Biochemist: The target is an MSMEG_0570 family protein from bacteria, possibly a single domain of it.

Its sequence is: MPEMCFQIRWPDGQEENCYSPSLVIGDFLTPGQQYPVRDFVARCEQALTEASSRVQQKYGYFCSSAMDQLGRIQERAGHFETDPDGSVAVEAFKPGRR

The starting minibinder is: SFRRLLRRVERHADRQVRAMSGGFGLNALKHRLSSAELKAAIRQALRQLRNDPDVRAFMREVDGDEILAADLIWHVIMAQ

The two are predicted to dock like this:
């Protein structure tokens, strides 16, 4: 499967199903682990940028949906910048849905 | 071919955009719609065209990833 969704829980308990067009997300995140918000964002930036680069290499365009996902993560993470102890839980990796 | 696929997808997306805008078409609104709105219209067009041979071939090429498929088509539409 070319796409991967990673299911997460933010420090306030809100869940999100995140899109990646590549399995490379598994090189940066591990299901069942928690990450401080800043560390989670840094890992997502690396993973989604790499995933978008792989799409560009294969299809000639970078994946704007991967970069849109990164932007949503960065925006949401800003809500927790005053919570130094906040963590994001990675709950599962699932194949993307139609 | 991709060119035939693009024309068919654009025609279906244009019909959808005209219906919700009261007559303004895809070319008139593509820079005013959000990327999410336009990609959603493209995904819907791909689903409506799921039996089209060019669409089926393209969906096989992207391994069924509808989000990626719409993303790639969106890039081409916006480049025009």
């Amino acid at each position: 499967m070319p796409e991967m969704c990673f299911q997460i829980r933010w420090p306030d308990g809100q869940e999100e199903n995140c899109y990646s067009p590549s399995l490379v997300i598994g090189d940066f995140l591990t299901p069942g682990q928690q990450y401080p918000v800043r560390d989670f964002v840094a890992r997502c930036e690396q993973a989604l940028t790499e995933a978008s680069s792989r799409v560009q290499q294969k299809y000639g365009y970078f994946c704007s949906s991967a970069m849109d996902q990164l932007g949503r993560i960065q925006e949401r993470a800003g809500h927790f910048e005053t919570d130094p102890d906040g963590s994001v839980a990675v709950e599962a990796f699932k194949p993307g849905r139609r | 071919s991709f060119r035939r696929l693009l024309r068919r997808v654009e025609r279906h997306a244009d019909r959808q955009v005209r219906a919700m805008s009261g007559g303004f078409g895809l070319n008139a609104l593509k820079h005013r719609l959000s990327s999410a709105e336009l990609k959603a219209a493209i995904r819907q067009a791909l689903r409506q065209l799921r039996n089209d041979p060019d669409v089926r071939a393209f969906m096989r090429e992207v391994d069924g990833d509808e989000i990626l498929a719409a993303d790639l088509i969106w890039h081409v539409i916006m480049a025009q």

Structural biologist: Every structure and binding effect we discuss is computed, and nothing has been measured.

Biochemist: The first candidate is D65T, in a binder loop. What does the aspartate touch, and how would you characterise the predicted outcome?

Structural biologist: The starting binder can't be placed reliably on the target, so D65 has no assignable contacts. Predicted binding is impaired. The threonine version is just as hard to place, leaving no structural explanation.

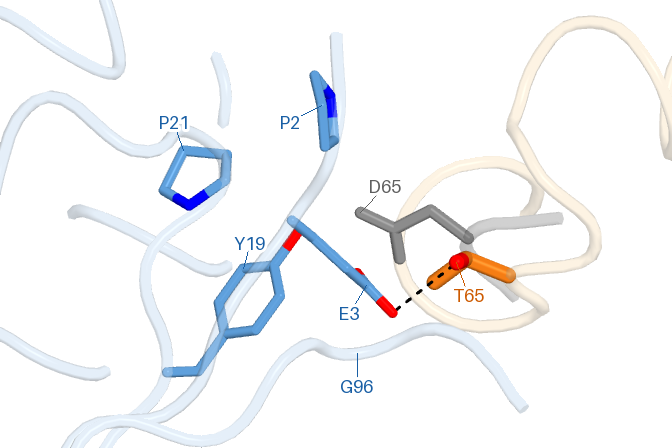
D65T near target P2, E3, Y19, P21 and G96, with the old side chain gray, the new one orange and target residues blue. These views use one predicted model apiece and draw its polar contacts as dashes; only those that persist from model to model count as bonds in the text.

Biochemist: What happens to predicted binding if we go with I67F, in the binder's fifth helix?

Structural biologist: I67 has no known partners either, and modelled binding gets weaker. The aromatic replacement leaves the binder's position unresolved, so I can't blame a particular clash.

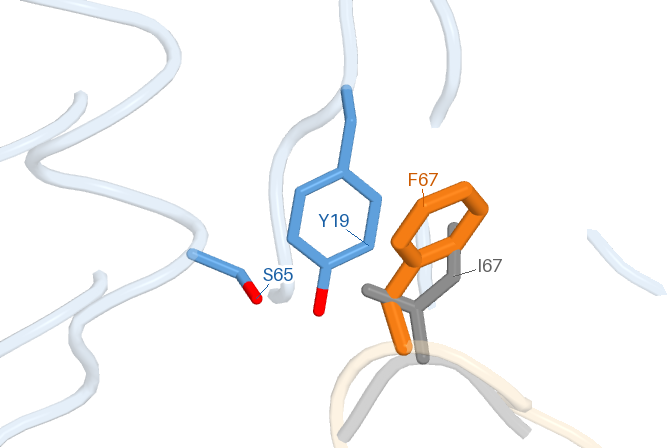
I67F with target Y19 and S65.

Biochemist: How should I67R, a charge at that same position, rank against the parent sequence?

Structural biologist: Below it in predicted binding. Neither a ring nor a long positive side chain improves on isoleucine, though the docking remains too uncertain to say why.

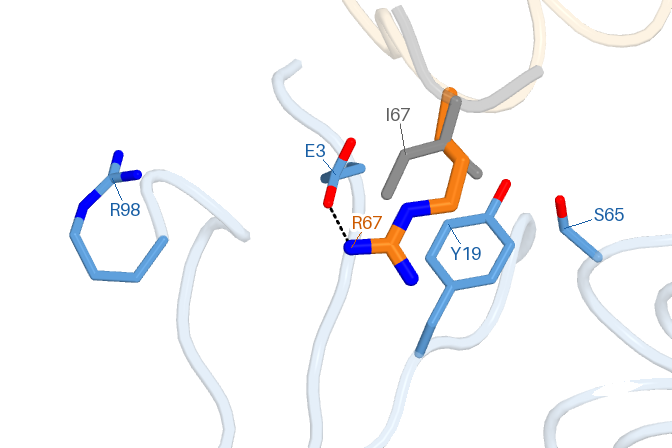
I67R with target E3, Y19, S65 and R98.

Biochemist: Characterise the outcome of L68V, at the next binder residue, whose contacts are also unknown.

Structural biologist: Impaired binding is predicted, again without a dependable pose. Valine is shorter and less suited to helices, which might matter. We keep the starting sequence.

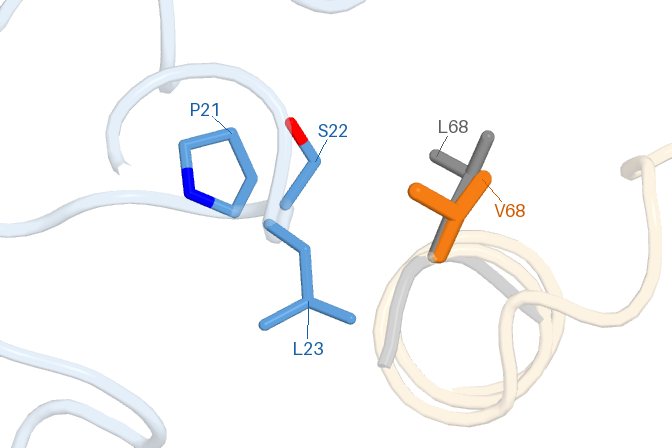
L68V with target P21, S22 and L23, the old binder overlaid on the new pose.

Biochemist: What happens with H31R, in the binder's second helix, where the histidine has no established partner?

Structural biologist: Predicted binding improves greatly, and the binder now takes a defined position. Yet R31 makes no consistent contact with the target. The effect may be indirect, perhaps through arginine's stronger helix preference steadying the fold. H31R enters the parent sequence.

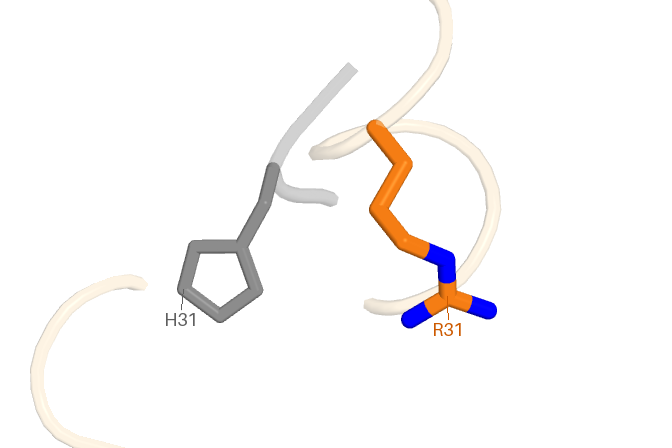
H31R, with no target residue close enough to draw.

Biochemist: Binder L6, in the first helix, grazes target Y61. Where does L6V rank?

Structural biologist: Far below the parent sequence in predicted binding. V6 loses that touch, binder F2 leaves target Y59, and binder R3 loses its hydrogen bond to target Y61. Binder E61 and V76 gain packing against those tyrosines, respectively, without compensating. Leucine may help position the first helix.

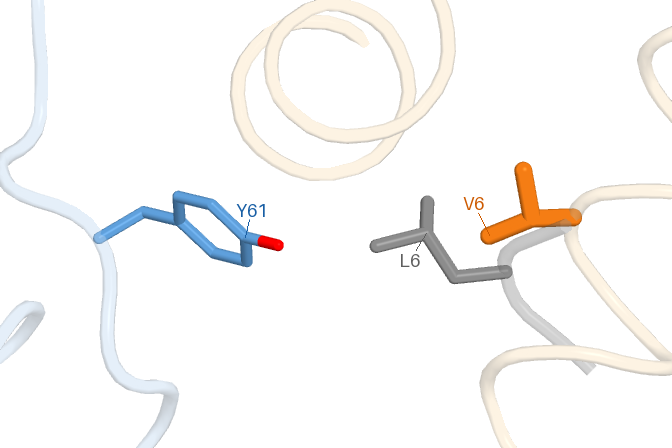
L6V with target Y61.

Biochemist: Binder W74, in the fifth helix, lightly touches target S64. Characterise W74M.

Structural biologist: Severely impaired binding, by prediction. Methionine keeps no stable contact. Binder D71 loses its packing and backbone hydrogen bond with target S64, and binder R3 its bond to target Y61. The large, rigid ring probably supports its neighbours in a way a flexible chain can't.

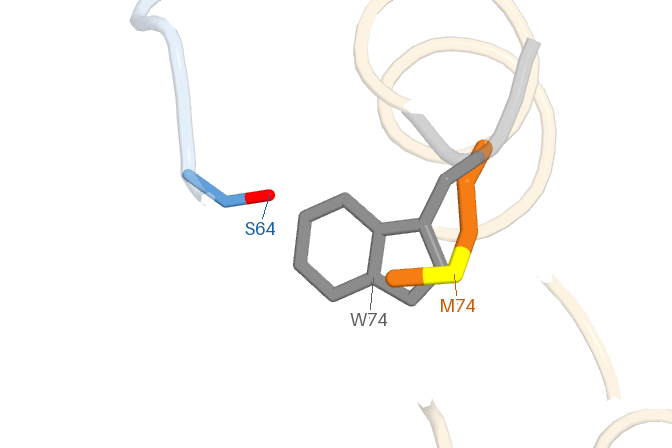
W74M with target S64.

Biochemist: Binder V62, in the fourth helix, rests against target Y59, and binder I67 against target Y19. What happens with V62A and I67V together?

Structural biologist: Modelled binding gets much weaker, and the complex loses its defined arrangement. Both substitutions trim hydrophobic bulk beside a tyrosine, a plausible cause, but I can't separate their effects.

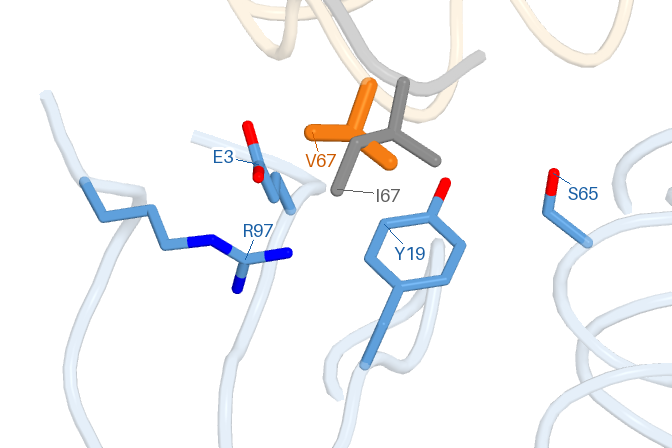
I67V with target E3, Y19, S65 and R97, the variant overlaid on the earlier design's pose.

Biochemist: Binder E66, in the fifth helix, just brushes target E3. How does E66Y rank?

Structural biologist: Above the parent sequence in predicted binding, so it is carried forward. Y66 only brushes the same residue, and the contacts don't explain the gain. Glutamate may simply be a poor fit there.

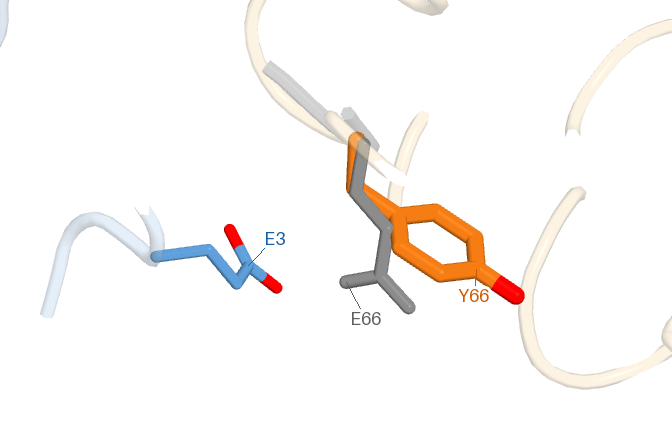
E66Y with target E3.

Biochemist: Binder H75, in the same helix, lies against target Y61 and hydrogen-bonds to the backbone of target F62. Characterise H75Q.

Structural biologist: Predicted binding is severely impaired, with no trustworthy placement left. Glutamine can hydrogen-bond too, so it is unclear why this parent sequence takes the substitution so badly.

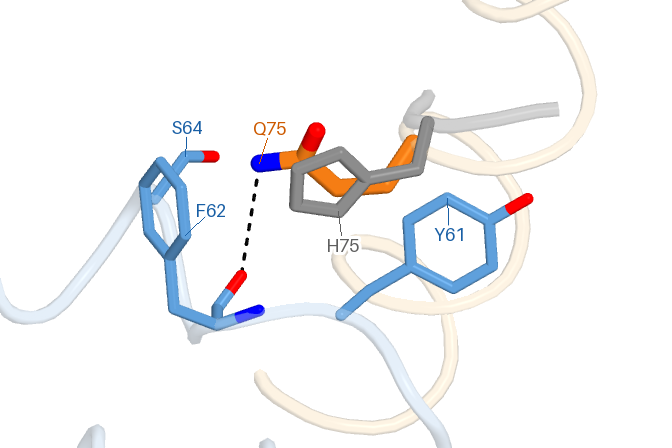
H75Q with target Y61, F62 and S64.

Biochemist: Binder E61, in the fourth helix, hydrogen-bonds through its backbone to target Y59. What happens with E61F?

Structural biologist: Binding is predicted to get much weaker, and the docking becomes uncertain. Phenylalanine has the same backbone groups, so that bond alone doesn't explain it. A bulky hydrophobic ring may disturb the local structure.

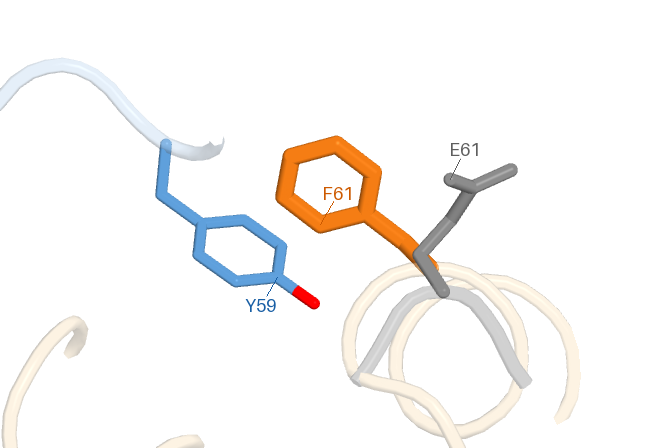
E61F with target Y59.

Biochemist: Binder L72, in the fifth helix, nestles against target Y59 and Y61. Where does L72M rank?

Structural biologist: Far below the parent sequence in predicted binding, and without a settled pose. Methionine is similarly hydrophobic, which suggests these tyrosines need leucine's branched shape.

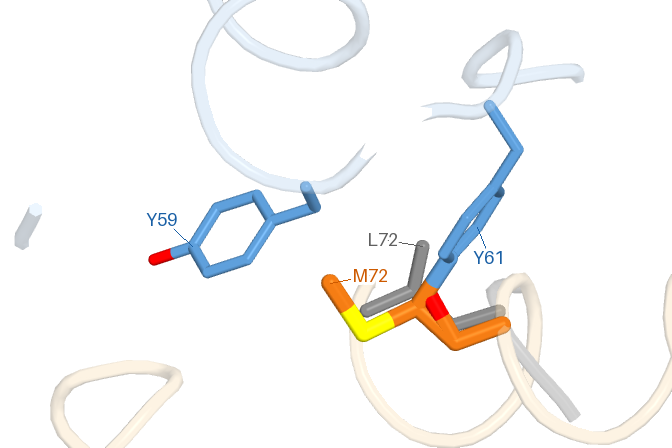
L72M with target Y59 and Y61.

Biochemist: Further along that helix, binder V76 skims target Y61. Characterise V76L.

Structural biologist: Impaired binding is predicted. L76 still only skims the tyrosine, while binder K39 loses its hydrogen bond to target S65, and binder D71 shifts its packing from target C63 and S64 to S65. The extra bulk may nudge the helix out of place.

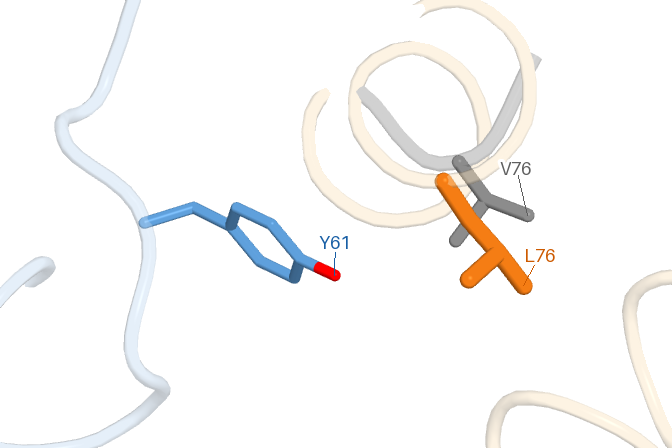
V76L with target Y61.

Biochemist: Binder H12, in the first helix, has no lasting target contact, and binder Y66 brushes target E3. What happens with H12K plus Y66D?

Structural biologist: Predicted binding improves, and both join the parent sequence. K12 stays clear of the target, while D66 lightly touches target E3 and R97. Binder D63 gains packing against target M1, though binder D71 loses a hydrogen bond to target S64. Aspartate may suit the nearby arginine, but neither substitution can be credited alone. Evidently an acid is acceptable at binder position 66.

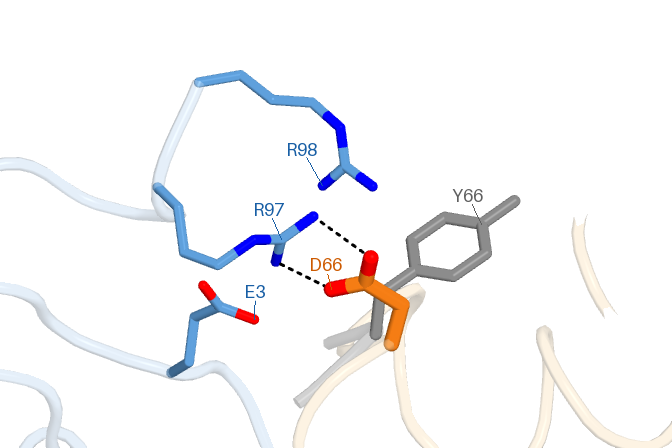
Y66D with target E3, R97 and R98.

Biochemist: Binder D63, in a loop, sits against target M1 and hydrogen-bonds to its backbone, while binder L6 grazes target Y61. How does L6A with D63N rank?

Structural biologist: Far below the parent sequence in predicted binding. A6 loses contact, and N63 loses the hydrogen bond, only brushing target M1, P2 and K58. Binder W74 and H75 lose packing with target S64 and F62, respectively, although binder D71 regains its bond to S64. Shortening L6 hurt before, but removing the aspartate's charge could contribute too.

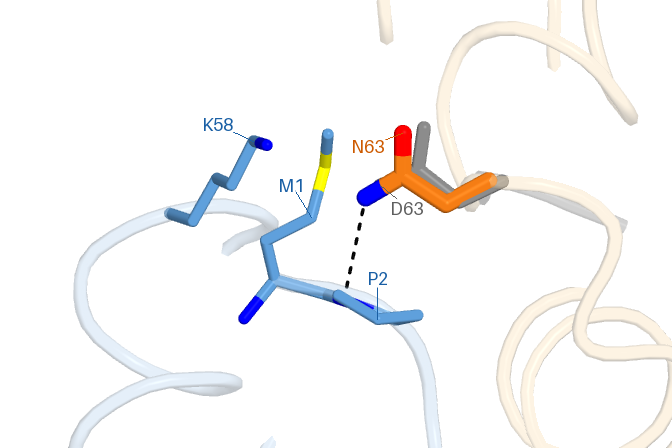
D63N with target M1, P2 and K58.

Biochemist: Binder D65 lies against target E3, despite their like charges, and against target Y19, which it hydrogen-bonds. Binder V62 rests against target Y59. Characterise V62A with D65Q.

Structural biologist: Severely impaired binding is predicted. A62 hardly reaches target Y59. Q65 gives up target Y19, stays against E3 and bonds to the backbones of target M1 and P21. Binder D63 gains a salt bridge to target K58 and binder L6 packs against target Y61, while binder D71 moves from target C63 to S65. The weakened tyrosine contacts may outweigh these gains, but either substitution could be responsible.

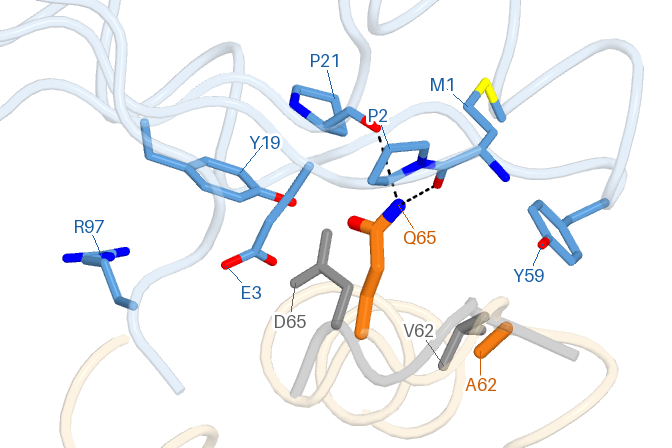
D65Q and V62A with target M1, P2, E3, Y19, P21, Y59 and R97.

Biochemist: Binder H75 now lies against target Y61 and F62, bonding to the latter's backbone, and binder I77 has no regular target partner. What happens with H75Q plus I77V?

Structural biologist: Nothing really; predicted binding is roughly unchanged, so the parent sequence stays. Q75 keeps the hydrogen bond and the Y61 contact but loses packing with F62. V77 stays off the target, and binder L6 and V76 settle against target Y61. Glutamine's effect apparently depends on the surrounding sequence.

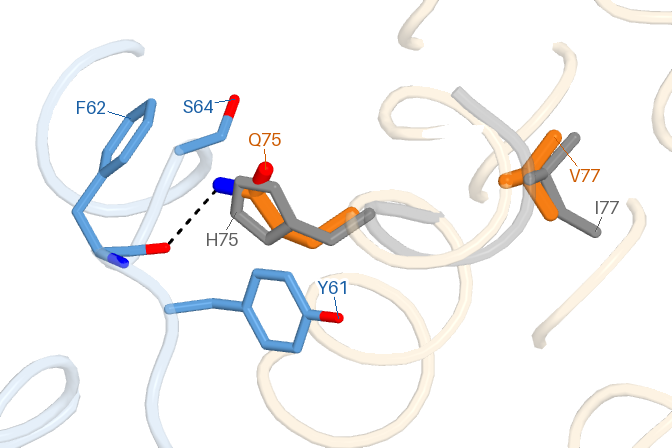
H75Q and I77V with target Y61, F62 and S64.

Biochemist: Binder L68 fits against target V55 and Y59. Where does L68I rank?

Structural biologist: Far below the parent sequence in predicted binding. Isoleucine keeps both partners and adds target P21 and C63. Binder D63 gains a salt bridge to target K58, while binder D71 trades target C63 for S65. More contacts need not mean a better fit. Like valine earlier, isoleucine branches next to the backbone, which may distort this helix or its seating.

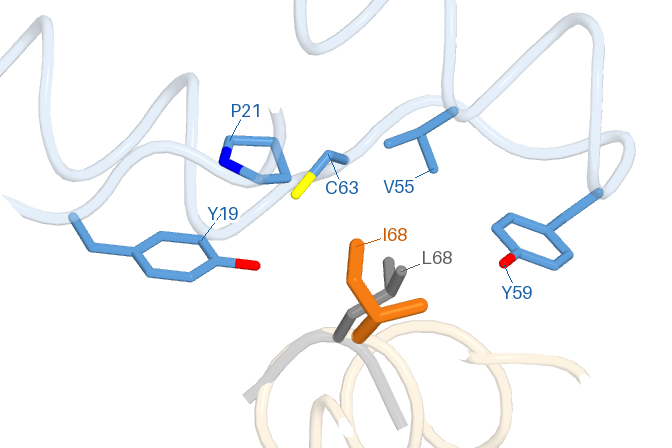
L68I with target Y19, P21, V55, Y59 and C63.

Biochemist: Binder Q44, in the third helix, has no persistent target contact, and binder H75 still meets target Y61 and F62. Characterise Q44R with H75Q.

Structural biologist: Essentially unchanged binding is predicted, and neither is kept. R44 stays off the target. Q75 preserves the packing with both rings and the backbone hydrogen bond, and binder L6 and V76 again settle against target Y61. Since two different pairings tolerate glutamine, the K12 and D66 background may be more forgiving, though H75Q never appears alone in it.

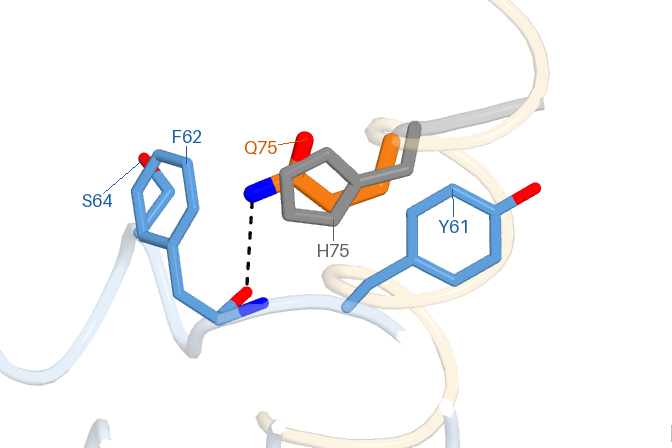
H75Q with target Y61, F62 and S64.

Biochemist: Which sequence comes out best overall?

Structural biologist: The one carrying H12K, H31R and E66D, the last reached by way of tyrosine. Its predicted binding is far better than the start's, and its interface is modelled with confidence.

Its sequence is: SFRRLLRRVERKADRQVRAMSGGFGLNALKRRLSSAELKAAIRQALRQLRNDPDVRAFMREVDGDDILAADLIWHVIMAQ

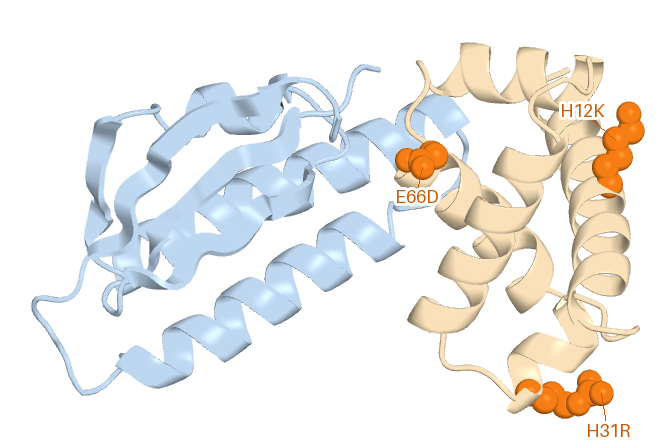
The whole final complex, with the target pale blue, the binder pale orange and side chains that differ from the start as orange spheres.

Biochemist: So what does this target want from a binder?

Structural biologist: The predictions favor closely fitted side chains around target Y59 and Y61. Binder F2, V62, L68 and L72 meet Y59, which also bonds to the backbone of binder E61, while binder R3, L72 and H75 meet Y61. Leucine is preferred at binder positions 68 and 72. Position 75 favors a hydrogen bond to the target F62 backbone, from histidine or, in some backgrounds, glutamine.

Polar groups surround that patch. Binder D71 hydrogen-bonds to target S64 and S65, with binder W74 alongside, and binder K39 bonds to both serines and forms a salt bridge with target D68. Binder D63 holds target M1, while binder D65 and the hydrophobic I67 engage target Y19. Positions with little or no contact matter too, with the predictions favoring binder R31, and K12 together with D66.

They argue against shrinking binder L6 or W74, enlarging V76, putting a ring at binder position 61, or using valine or isoleucine at 68. The paired changes that trim V62 or neutralise D63 or D65 also fare badly, though the individual effects are unresolved. Even a conservative substitution can cost a great deal of predicted binding here, so keep the side-chain shapes that already fit.